Replacements in an antibody Fv modelled against an HTH DNA-binding domain-containing protein

The target was an HTH DNA-binding domain-containing protein, with the sequence: MTNNNADNFYIERAKWLDYVHARRDFTHAEFRVAYFIVSKINPTDDCMWYSVKRIAKETPASLATVEKTIAKLDACRLILIGKRKIGRQTLDTYAFRMPLDAEDQAFKAEKKKRKKTGGRKRRVSKSEIRRVSKNET

The starting Fv, numbered sequentially along each chain, was: VH: EVQLVESGGGLVQPGGSLRLSCAASGFTLSSYSMSWVRQAPGKGLEWVANIWASSGDTYYLDSLKGRFTISRDNAKNSLYLQMNSLRAEDTAVYYCARPLYGGLRGFDPWGQGTLVTVSS VL: DIQMTQSPSSLSASVGDRVTITCRASQGIRYNLAWYQQKPGKAPKLLLYAASTLQSGVPSRFSGSGSGTDFTLTISSLQPEDFATYYCQQVFDIPYTFGQGTKVEIK

Computed backbone of the complex, before any changes:
Amino acid sequence: MTNNNADNFYIERAKWLDYVHARRDFTHAEFRVAYFIVSKINPTDDCMWYSVKRIAKETPASLATVEKTIAKLDACRLILIGKRKIGRQTLDTYAFRMPLDAEDQAFKAEKKKRKKTGGRKRRVSKSEIRRVSKNET
Amino acid sequence: EVQLVESGGGLVQPGGSLRLSCAASGFTLSSYSMSWVRQAPGKGLEWVANIWASSGDTYYLDSLKGRFTISRDNAKNSLYLQMNSLRAEDTAVYYCARPLYGGLRGFDPWGQGTLVTVSS
Amino acid sequence: DIQMTQSPSSLSASVGDRVTITCRASQGIRYNLAWYQQKPGKAPKLLLYAASTLQSGVPSRFSGSGSGTDFTLTISSLQPEDFATYYCQQVFDIPYTFGQGTKVEIK
């Protein structure tokens, strides 16, 4: 097994961002929020623990948009949400999770199905035409 | 290369004290939260205590609060568990383990464990 | 504190069998669940986190599912090296409690 978890972290984060970017169920503002959250996670730190208010201020986005984004990420199992107790305070903590191969395949199949049925069309984004890396070693 | 090695276990009388050590190699211990987990002979795993990375905040299993103290020495890249007022039910193998992302991605790695026996 | 209850406490199975172990939380833990394998005299080994995400180097015959309070670990085709005790752990809220364990014995 590889002994360099830091290299895997940056590769995984890049793949995670490409996946979220390509999804149609996130708005531009929601993607900015998702980007900010994972940008504060690193392989040598525990997790990020910014409050919803802090995230809203930094992105900028409304509190509602931040909460909606976190809920969407949680529903898709793209983010892990835990709790950290500091004195009397309990803070939400966040880490990202890579989509499973089955989840990614289901996403790609749904996108192909919408294209065939003539559903609402939009311009093909760079993330939708990006090939999965064949360098697995 | 990422390794944890516990030491300091042994036989101790009820009411006694013992200090366990956990030496980390292959990573900077102070950059991660760290936990102690114990396992009584023939029994399951029981989480004991945690120390968080940058803040150094600690949290203990309620039944052990006041008797056990988790700490670290960043210069020695080592984690400690000070155990006081030991009881027979504290007999266990004690593991140090690293929570990944505050535990959200599980605990990895674990040390090999050190046995503490509390017996008269 | 969140209590984790595993079922069964032990089971016997043959090589090639499909094995399913369940874990129930006393309250919702989202999908903040890890699974561990422990062989006699050894430290636990992380198998899965986030209920279903395989840790690097873990064989694909291991899988997990569930969210909220009910979770399963499945070994699709039991191998001789899978004889061990398995533990679930909730990592939603401290203290990070473990299930009592499930011992898998080869028939």
């Amino acid at each position: 097994m590889t002994n360099n978890n830091a290299d895997n972290f940056y590769i995984e984060r890049a793949k995670w961002l490409d996946y979220v970017h390509a999804r149609r169920d996130f708005t531009h503002a929601e993607f900015r929020v998702a980007y900010f959250i994972v940008s504060k996670i690193n392989p040598t730190d525990d997790c990020m623990w910014y409050s919803v208010k802090r995230i809203a201020k930094e992105t900028p986005a409304s509190l509602a948009t931040v909460e909606k984004t976190i809920a969407k990420l949680d529903a898709c199992r793209l983010i892990l949400i835990g709790k950290r107790k500091i004195g009397r305070q309990t803070l939400d903590t966040y880490a990202f999770r890579m989509p499973l191969d089955a989840e990614d395949q289901a996403f790609k199949a749904e996108k192909k199905k919408r294209k065939k049925t003539g559903g609402r069309k939009r311009r093909v984004s760079k993330s939708e035409i990006r090939r999965v890396s064949k360098n697995e070693t | 290369e990422v390794q944890l090695v516990e030491s300091g276990g042994g036989l101790v009388q009820p009411g006694g004290s013992l200090r366990l050590s956990c030496a980390a190699s292959g990573f900077t211990l102070s950059s991660y939260s760290m936990s102690w987990v114990r396992q009584a002979p023939g029994k399951g795993l029981e989480w004991v205590a945690n120390i968080w990375a940058s803040s150094g905040d600690t949290y203990y299993l309620d039944s052990l609060k006041g008797r056990f103290t988790i700490s670290r020495d960043n210069a020695k890249n080592s984690l400690y568990l000070q155990m006081n007022s030991l009881r027979a039910e504290d007999t266990a193998v004690y593991y140090c383990a690293r929570p990944l992302y505050g535990g959200l991605r599980g605990f990895d790695p674990w040390g090999q464990g050190t046995l503490v026996t509390v017996s008269s | 504190d969140i209590q984790m209850t595993q079922s069964p406490s032990s089971l016997s199975a043959s090589v090639g069998d499909r094995v399913t172990i369940t874990c129930r939380a006393s309250q919702g833990i989202r999908y903040n669940l890890a699974w561990y394998q422990q062989k006699p005299g050894k430290a636990p080994k992380l198998l899965l986190y986030a209920a279903s995400t395989l840790q690097s180097g873990v064989p694909s015959r291991f899988s997990g599912s569930g969210s909220g309070t009910d979770f399963t670990l499945t070994i699709s085709s039991l191998q001789p090296e899978d004889f061990a005790t398995y533990y679930c752990q909730q990592v939603f809220d401290i203290p990070y409690t473990f299930g009592q364990g499930t011992k898998v014995e080869i028939k």

All structures and binding outcomes described here were computed, and none was measured in an assay.

The first mutant changed heavy Asp57 to Ser in CDR-H2, where the aspartate grazed target Ile86. Predicted binding was essentially flat, and the starting Fv remained the working design. The serine made no lasting contact. Heavy Gly102 gained a backbone hydrogen bond to target Asp45, which may have offset losses elsewhere, including contacts with target Lys85.

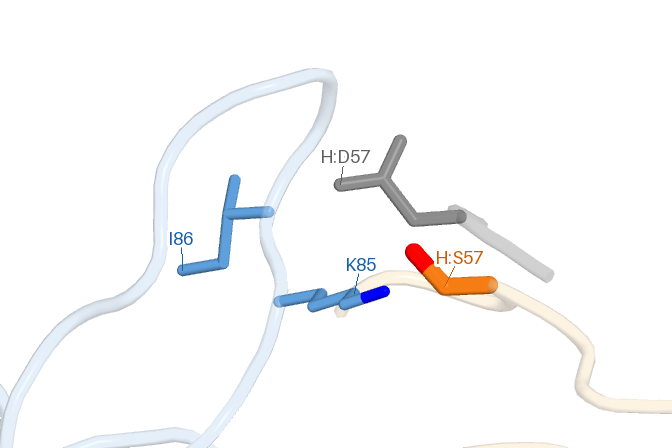
Heavy Asp57 to Ser near target Lys85 and Ile86, with the old side chain in gray, the new in orange and target residues in blue. These views use one predicted model apiece and draw its polar contacts as dashes; the description keeps to bonds found in a majority of the models.

Light Tyr31, in CDR-L1, packed against target Arg77 and Leu80 and hydrogen-bonded to the Ile79 backbone. Following its replacement by Val, predicted binding was reduced, and the tyrosine was kept. Valine only brushed target Arg77 and Leu80, probably lacking the reach of the ring as well as its hydroxyl.

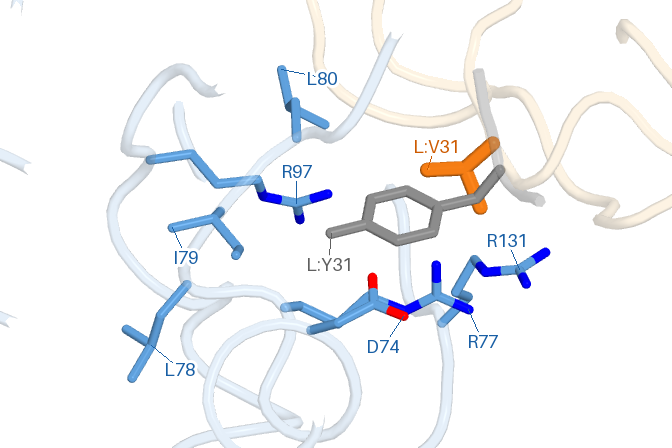
Light Tyr31 to Val, with target Arg77, Ile79 and Leu80.

Heavy Leu104 to Val altered a CDR-H3 residue that lay against target Leu80, Tyr94 and Ala95. The outcome was a large predicted loss of binding, and the mutant was discarded. No reliable binding arrangement emerged, so the cause could only be inferred: the shorter, β-branched valine may have fitted these strands poorly.

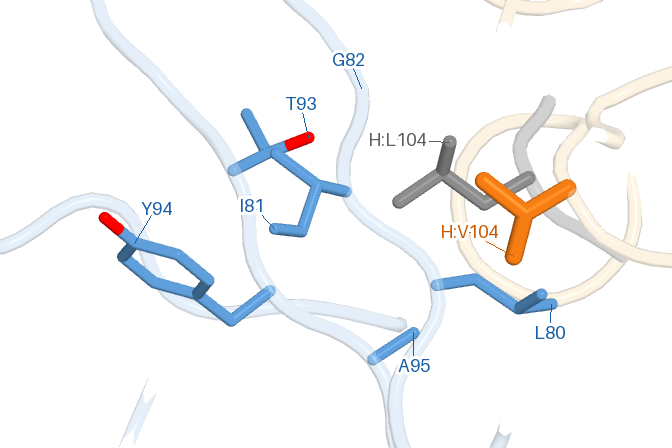
Heavy Leu104 to Val, with target Leu80, Tyr94 and Ala95.

Heavy Tyr59 to Asp removed a CDR-H2 ring that rested on target Lys85. This mutant was predicted to bind better and became the working design. The aspartate had no persistent partner, and light Ile94 lost its hold on target Lys85, so the contacts did not explain the gain. A negative charge may have suited the basic target stretch from Lys83 to Lys85.

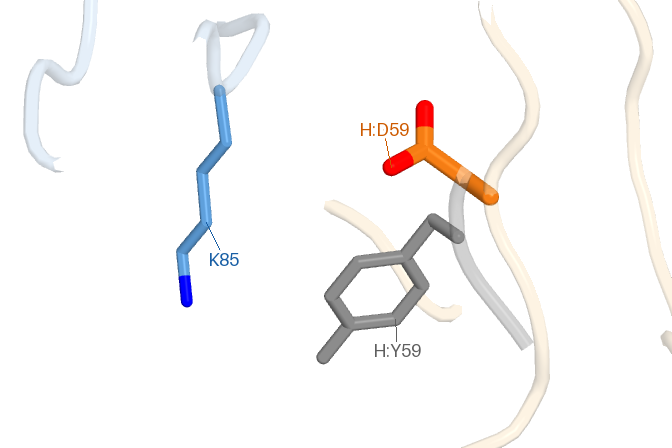
Heavy Tyr59 to Asp, with target Lys85.

The next mutant combined heavy Trp52 to Glu, at a CDR-H2 position packing on target Arg84, with heavy Leu104 to Tyr, at the contact with target Leu80 and Ala95. The pair was predicted to be strongly detrimental to binding and was dropped. The complex could not be modelled with confidence. Either the loss of an aromatic face or the added bulk at heavy position 104 could have been responsible.

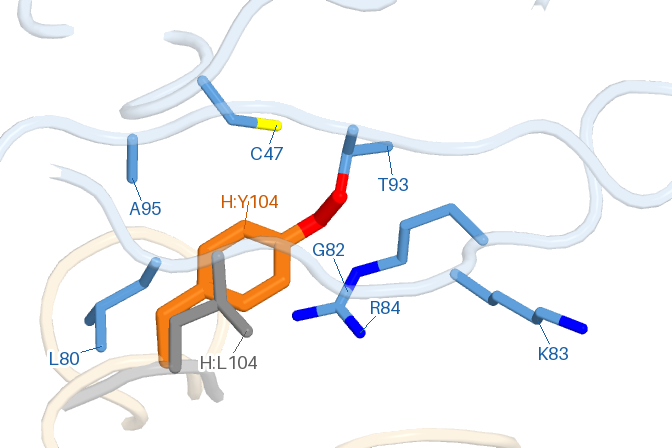
Heavy Leu104 to Tyr, with target Leu80, Gly82 and Ala95.

Heavy Tyr32 to Leu, in CDR-H1, was paired with light Phe92 to Trp, in CDR-L3. In the working design, the tyrosine hydrogen-bonded to target Asn3, while the phenylalanine packed on target Lys83 and shared a backbone hydrogen bond with it. Predicted affinity went up, and both replacements were carried forward. The leucine only skimmed target Pro43, but the tryptophan covered Gly82 and Lys83, though without the backbone bond. Heavy Leu104 also gained contact with target Ile81 and Gly82, and light Tyr31 with Asp74. Broader packing along this strand plausibly helped, although neither replacement was tested alone.

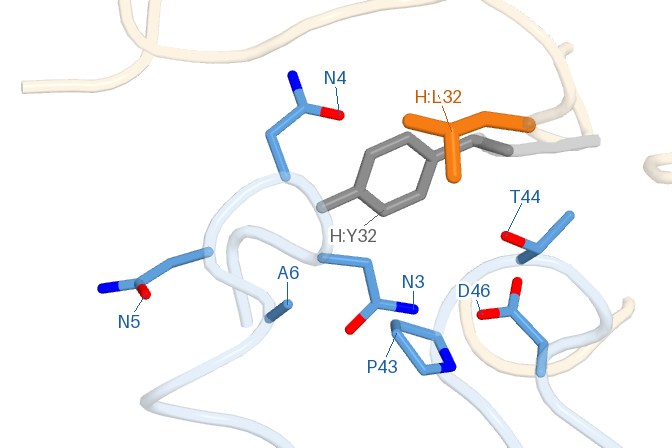
Heavy Tyr32 to Leu, with target Asn3, Pro43 and Thr44.

Heavy Leu104, now seated on target Leu80, Ile81 and Gly82, was then changed to Tyr on its own. Following this replacement, modelled binding was sharply reduced, and the leucine stayed. Again no dependable complex was obtained. Together with the valine mutant, this suggested a site sensitive to shape, accepting neither a shorter branch nor a larger ring.

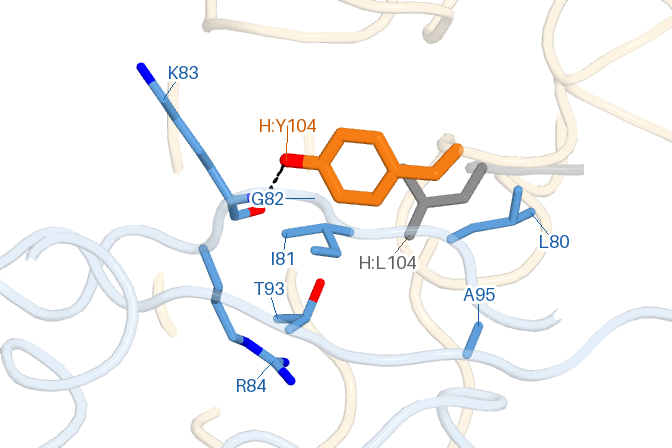
Heavy Leu104 to Tyr, with target Leu80, Ile81 and Gly82.

Heavy Tyr101 to Phe removed the hydroxyl from a CDR-H3 ring lying against target Asp46 and Ala95. The outcome was no real change in predicted binding, and the working design kept its tyrosine. Phenylalanine packed on target Phe9, Ile41, Asp45 and Ala95, suggesting that the ring mattered more than the hydroxyl.

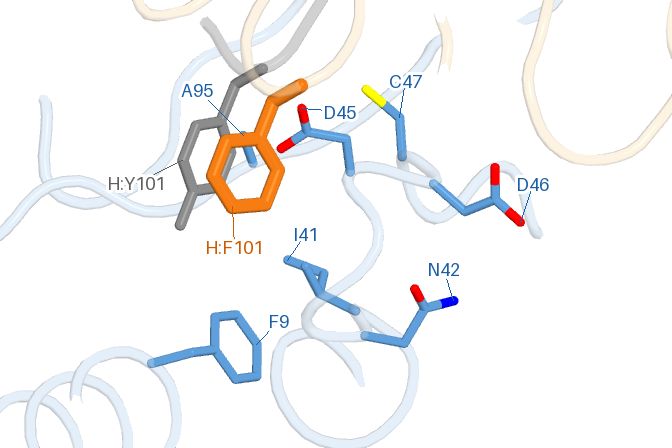
Heavy Tyr101 to Phe, with target Phe9, Ile41, Asp45, Asp46 and Ala95.

Heavy Tyr101 to Pro, at the same site, was combined with light Trp92 to Phe, a reversion at the contact with target Gly82 and Lys83. The prediction was far worse, and neither replacement was retained. The binder shifted on the target, and proline touched only target Asp46. The phenylalanine kept the packing and regained its backbone bond, but light Tyr31 lost its bonds to target Asp74 and Ile81. Removing a ring and constraining the loop with proline may have unseated the interface, though the reversion could also have contributed.

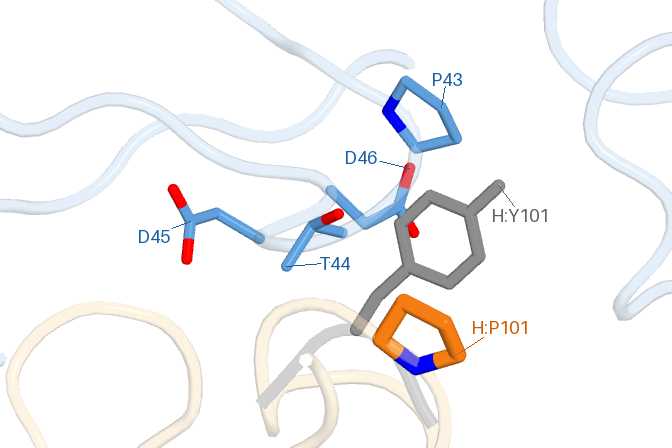
Heavy Tyr101 to Pro near target Asp45 and Asp46, with the old binder overlaid on the new pose.

Heavy Thr28 to Ile changed a CDR-H1 residue with no stable target contact. It was predicted to be neutral for binding and was not adopted. Isoleucine likewise found no partner, consistent with a peripheral position, although light Asp93 gained a salt bridge to target Lys85.

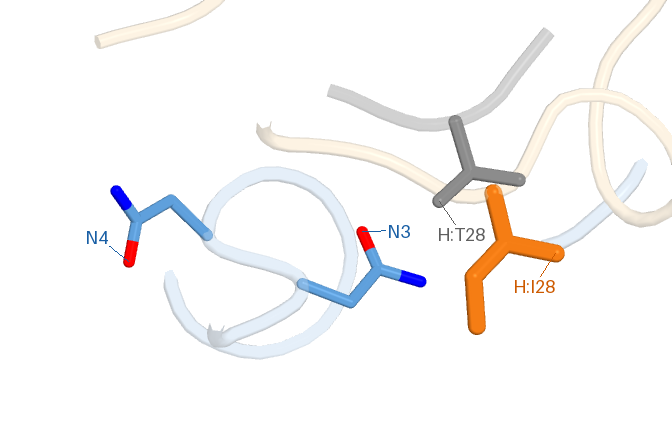
Heavy Thr28 to Ile, with target Asn3 and Asn4.

Another mutant joined heavy Leu100 to Gly and heavy Arg105 to His, both in CDR-H3, with light Trp92 to Phe. The leucine had no regular partner, the arginine hydrogen-bonded to the target Phe96 backbone, and the tryptophan covered target Gly82 and Lys83. Predicted affinity fell steeply, and the set was rejected. The binder moved, with histidine resting on target Leu80 instead of bonding to Phe96. Glycine made no contact, and phenylalanine held target Lys83 but not Gly82. A more flexible loop or the smaller light-chain ring may have been to blame, but the effects were not separable.

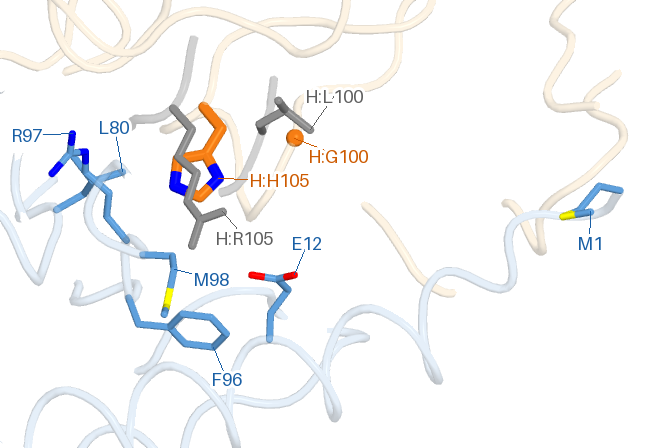
Heavy Arg105 to His and Leu100 to Gly, with target Leu80, Phe96 and Arg97.

Heavy Arg105 to His was also tried with heavy Leu100 to Ser and heavy Trp52 to Phe, whose indole lay on target Arg84. Following these replacements, predicted binding was enhanced, and all three entered the working design. Phenylalanine contacted target Cys47, Trp49, Arg84 and Ile86, serine grazed Asp46, and histidine preserved the bond to the Phe96 backbone. The smaller ring may have settled better among its neighbours, although its contribution was not isolated. Histidine was evidently tolerated in this setting.

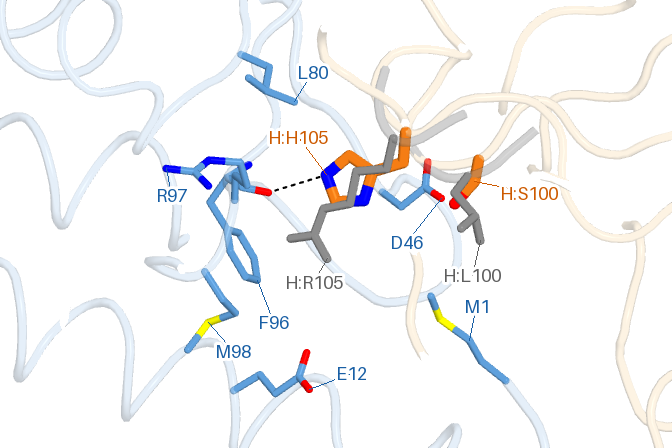
Heavy Arg105 to His and Leu100 to Ser, with target Asp46 and Phe96.

Light Arg30 to Gln removed the charge from a CDR-L1 residue that formed a salt bridge with target Asp74. The outcome was a severe loss of predicted binding, so the arginine was retained. Glutamine scarcely reached the aspartate, and light Trp92 lost contact with target Gly82. The ion pair probably anchored this side of the interface.

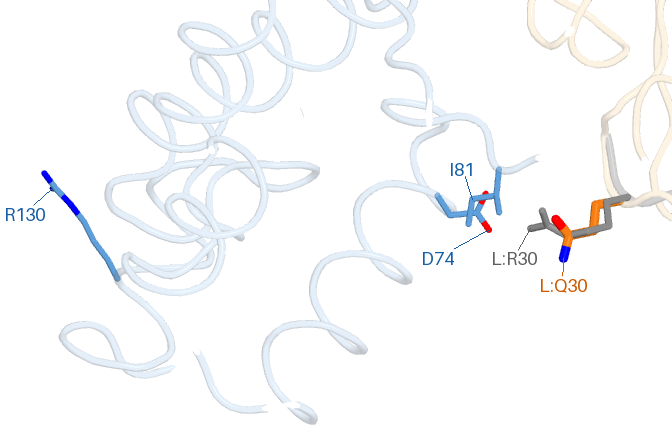
Light Arg30 to Gln, with target Asp74 and Ile81.

Heavy Thr28 to Tyr, Ser54 to Thr and Leu104 to Tyr were introduced together. The threonine had brushed target Thr2, the CDR-H2 serine hydrogen-bonded to Asp45, and the leucine packed on Leu80, Ile81, Gly82 and Ala95. The mutant was predicted to be much worse and was set aside. It yielded no trustworthy complex, as with heavy Tyr104 alone, so little could be learned about the other replacements.

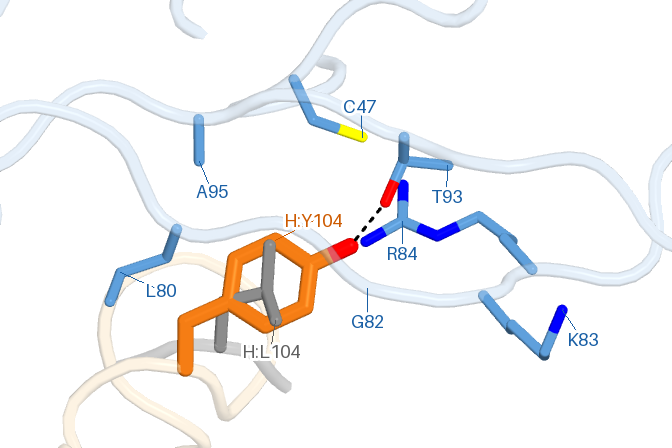
Heavy Leu104 to Tyr, with target Leu80, Gly82 and Ala95.

Heavy Phe52 to Tyr was combined with heavy Ser100 to Thr and light Tyr96 to Ser, in CDR-L3. The phenylalanine had packed among target Cys47, Trp49, Arg84 and Ile86, while the other two lightly touched target Asp46 and Arg84, respectively. The combination was predicted to be detrimental to binding and was not kept. Heavy Tyr52 retained only target Arg84, the threonine still grazed Asp46, and light Ser96 lost contact. The added hydroxyl may have suited this largely nonpolar patch poorly, though the other replacements could share the blame.

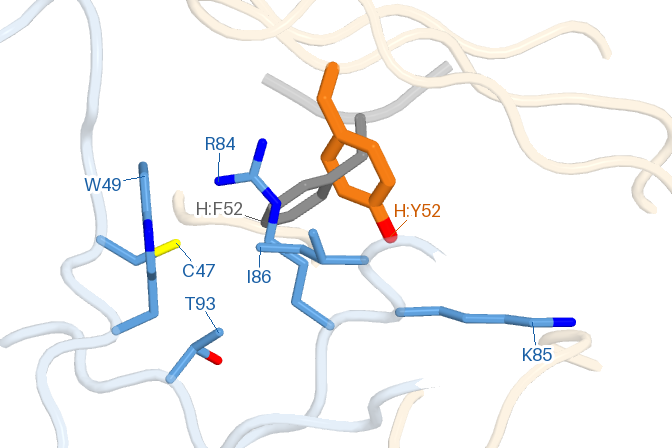
Heavy Phe52 to Tyr, with target Cys47, Trp49, Arg84 and Ile86.

The best design overall was the twelfth mutant, predicted to bind far better than the start and with a confidently modelled interface. It carried heavy Leu32, Phe52, Asp59, Ser100 and His105, and light Trp92: VH: EVQLVESGGGLVQPGGSLRLSCAASGFTLSSLSMSWVRQAPGKGLEWVANIFASSGDTDYLDSLKGRFTISRDNAKNSLYLQMNSLRAEDTAVYYCARPSYGGLHGFDPWGQGTLVTVSS VL: DIQMTQSPSSLSASVGDRVTITCRASQGIRYNLAWYQQKPGKAPKLLLYAASTLQSGVPSRFSGSGSGTDFTLTISSLQPEDFATYYCQQVWDIPYTFGQGTKVEIK

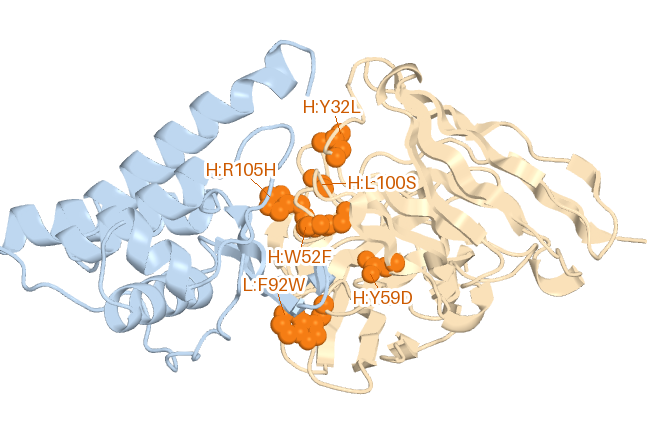
The final complex, with the target in pale blue, the binder in pale orange and side chains differing from the start as orange spheres.

The predictions favored a binder that gripped the target strand from Leu80 to Arg84. The best-supported requirements were leucine at heavy 104 against that strand, a positive charge at light 30 for target Asp74, and tyrosine at light 31 for packing and hydrogen bonding. An aromatic ring, either Tyr or Phe, suited heavy 101 near target Phe9 and Ala95. Aspartate was favored at heavy 59, where it ultimately formed a salt bridge with target Arg84. Phenylalanine at heavy 52, tryptophan at light 92 and histidine bonding to the target Phe96 backbone from heavy 105 were supported only in combinations. The predictions argued against Val or Tyr at heavy 104, neutralizing light Arg30 or shortening light Tyr31, and, less certainly, against proline at heavy 101 or glycine at heavy 100.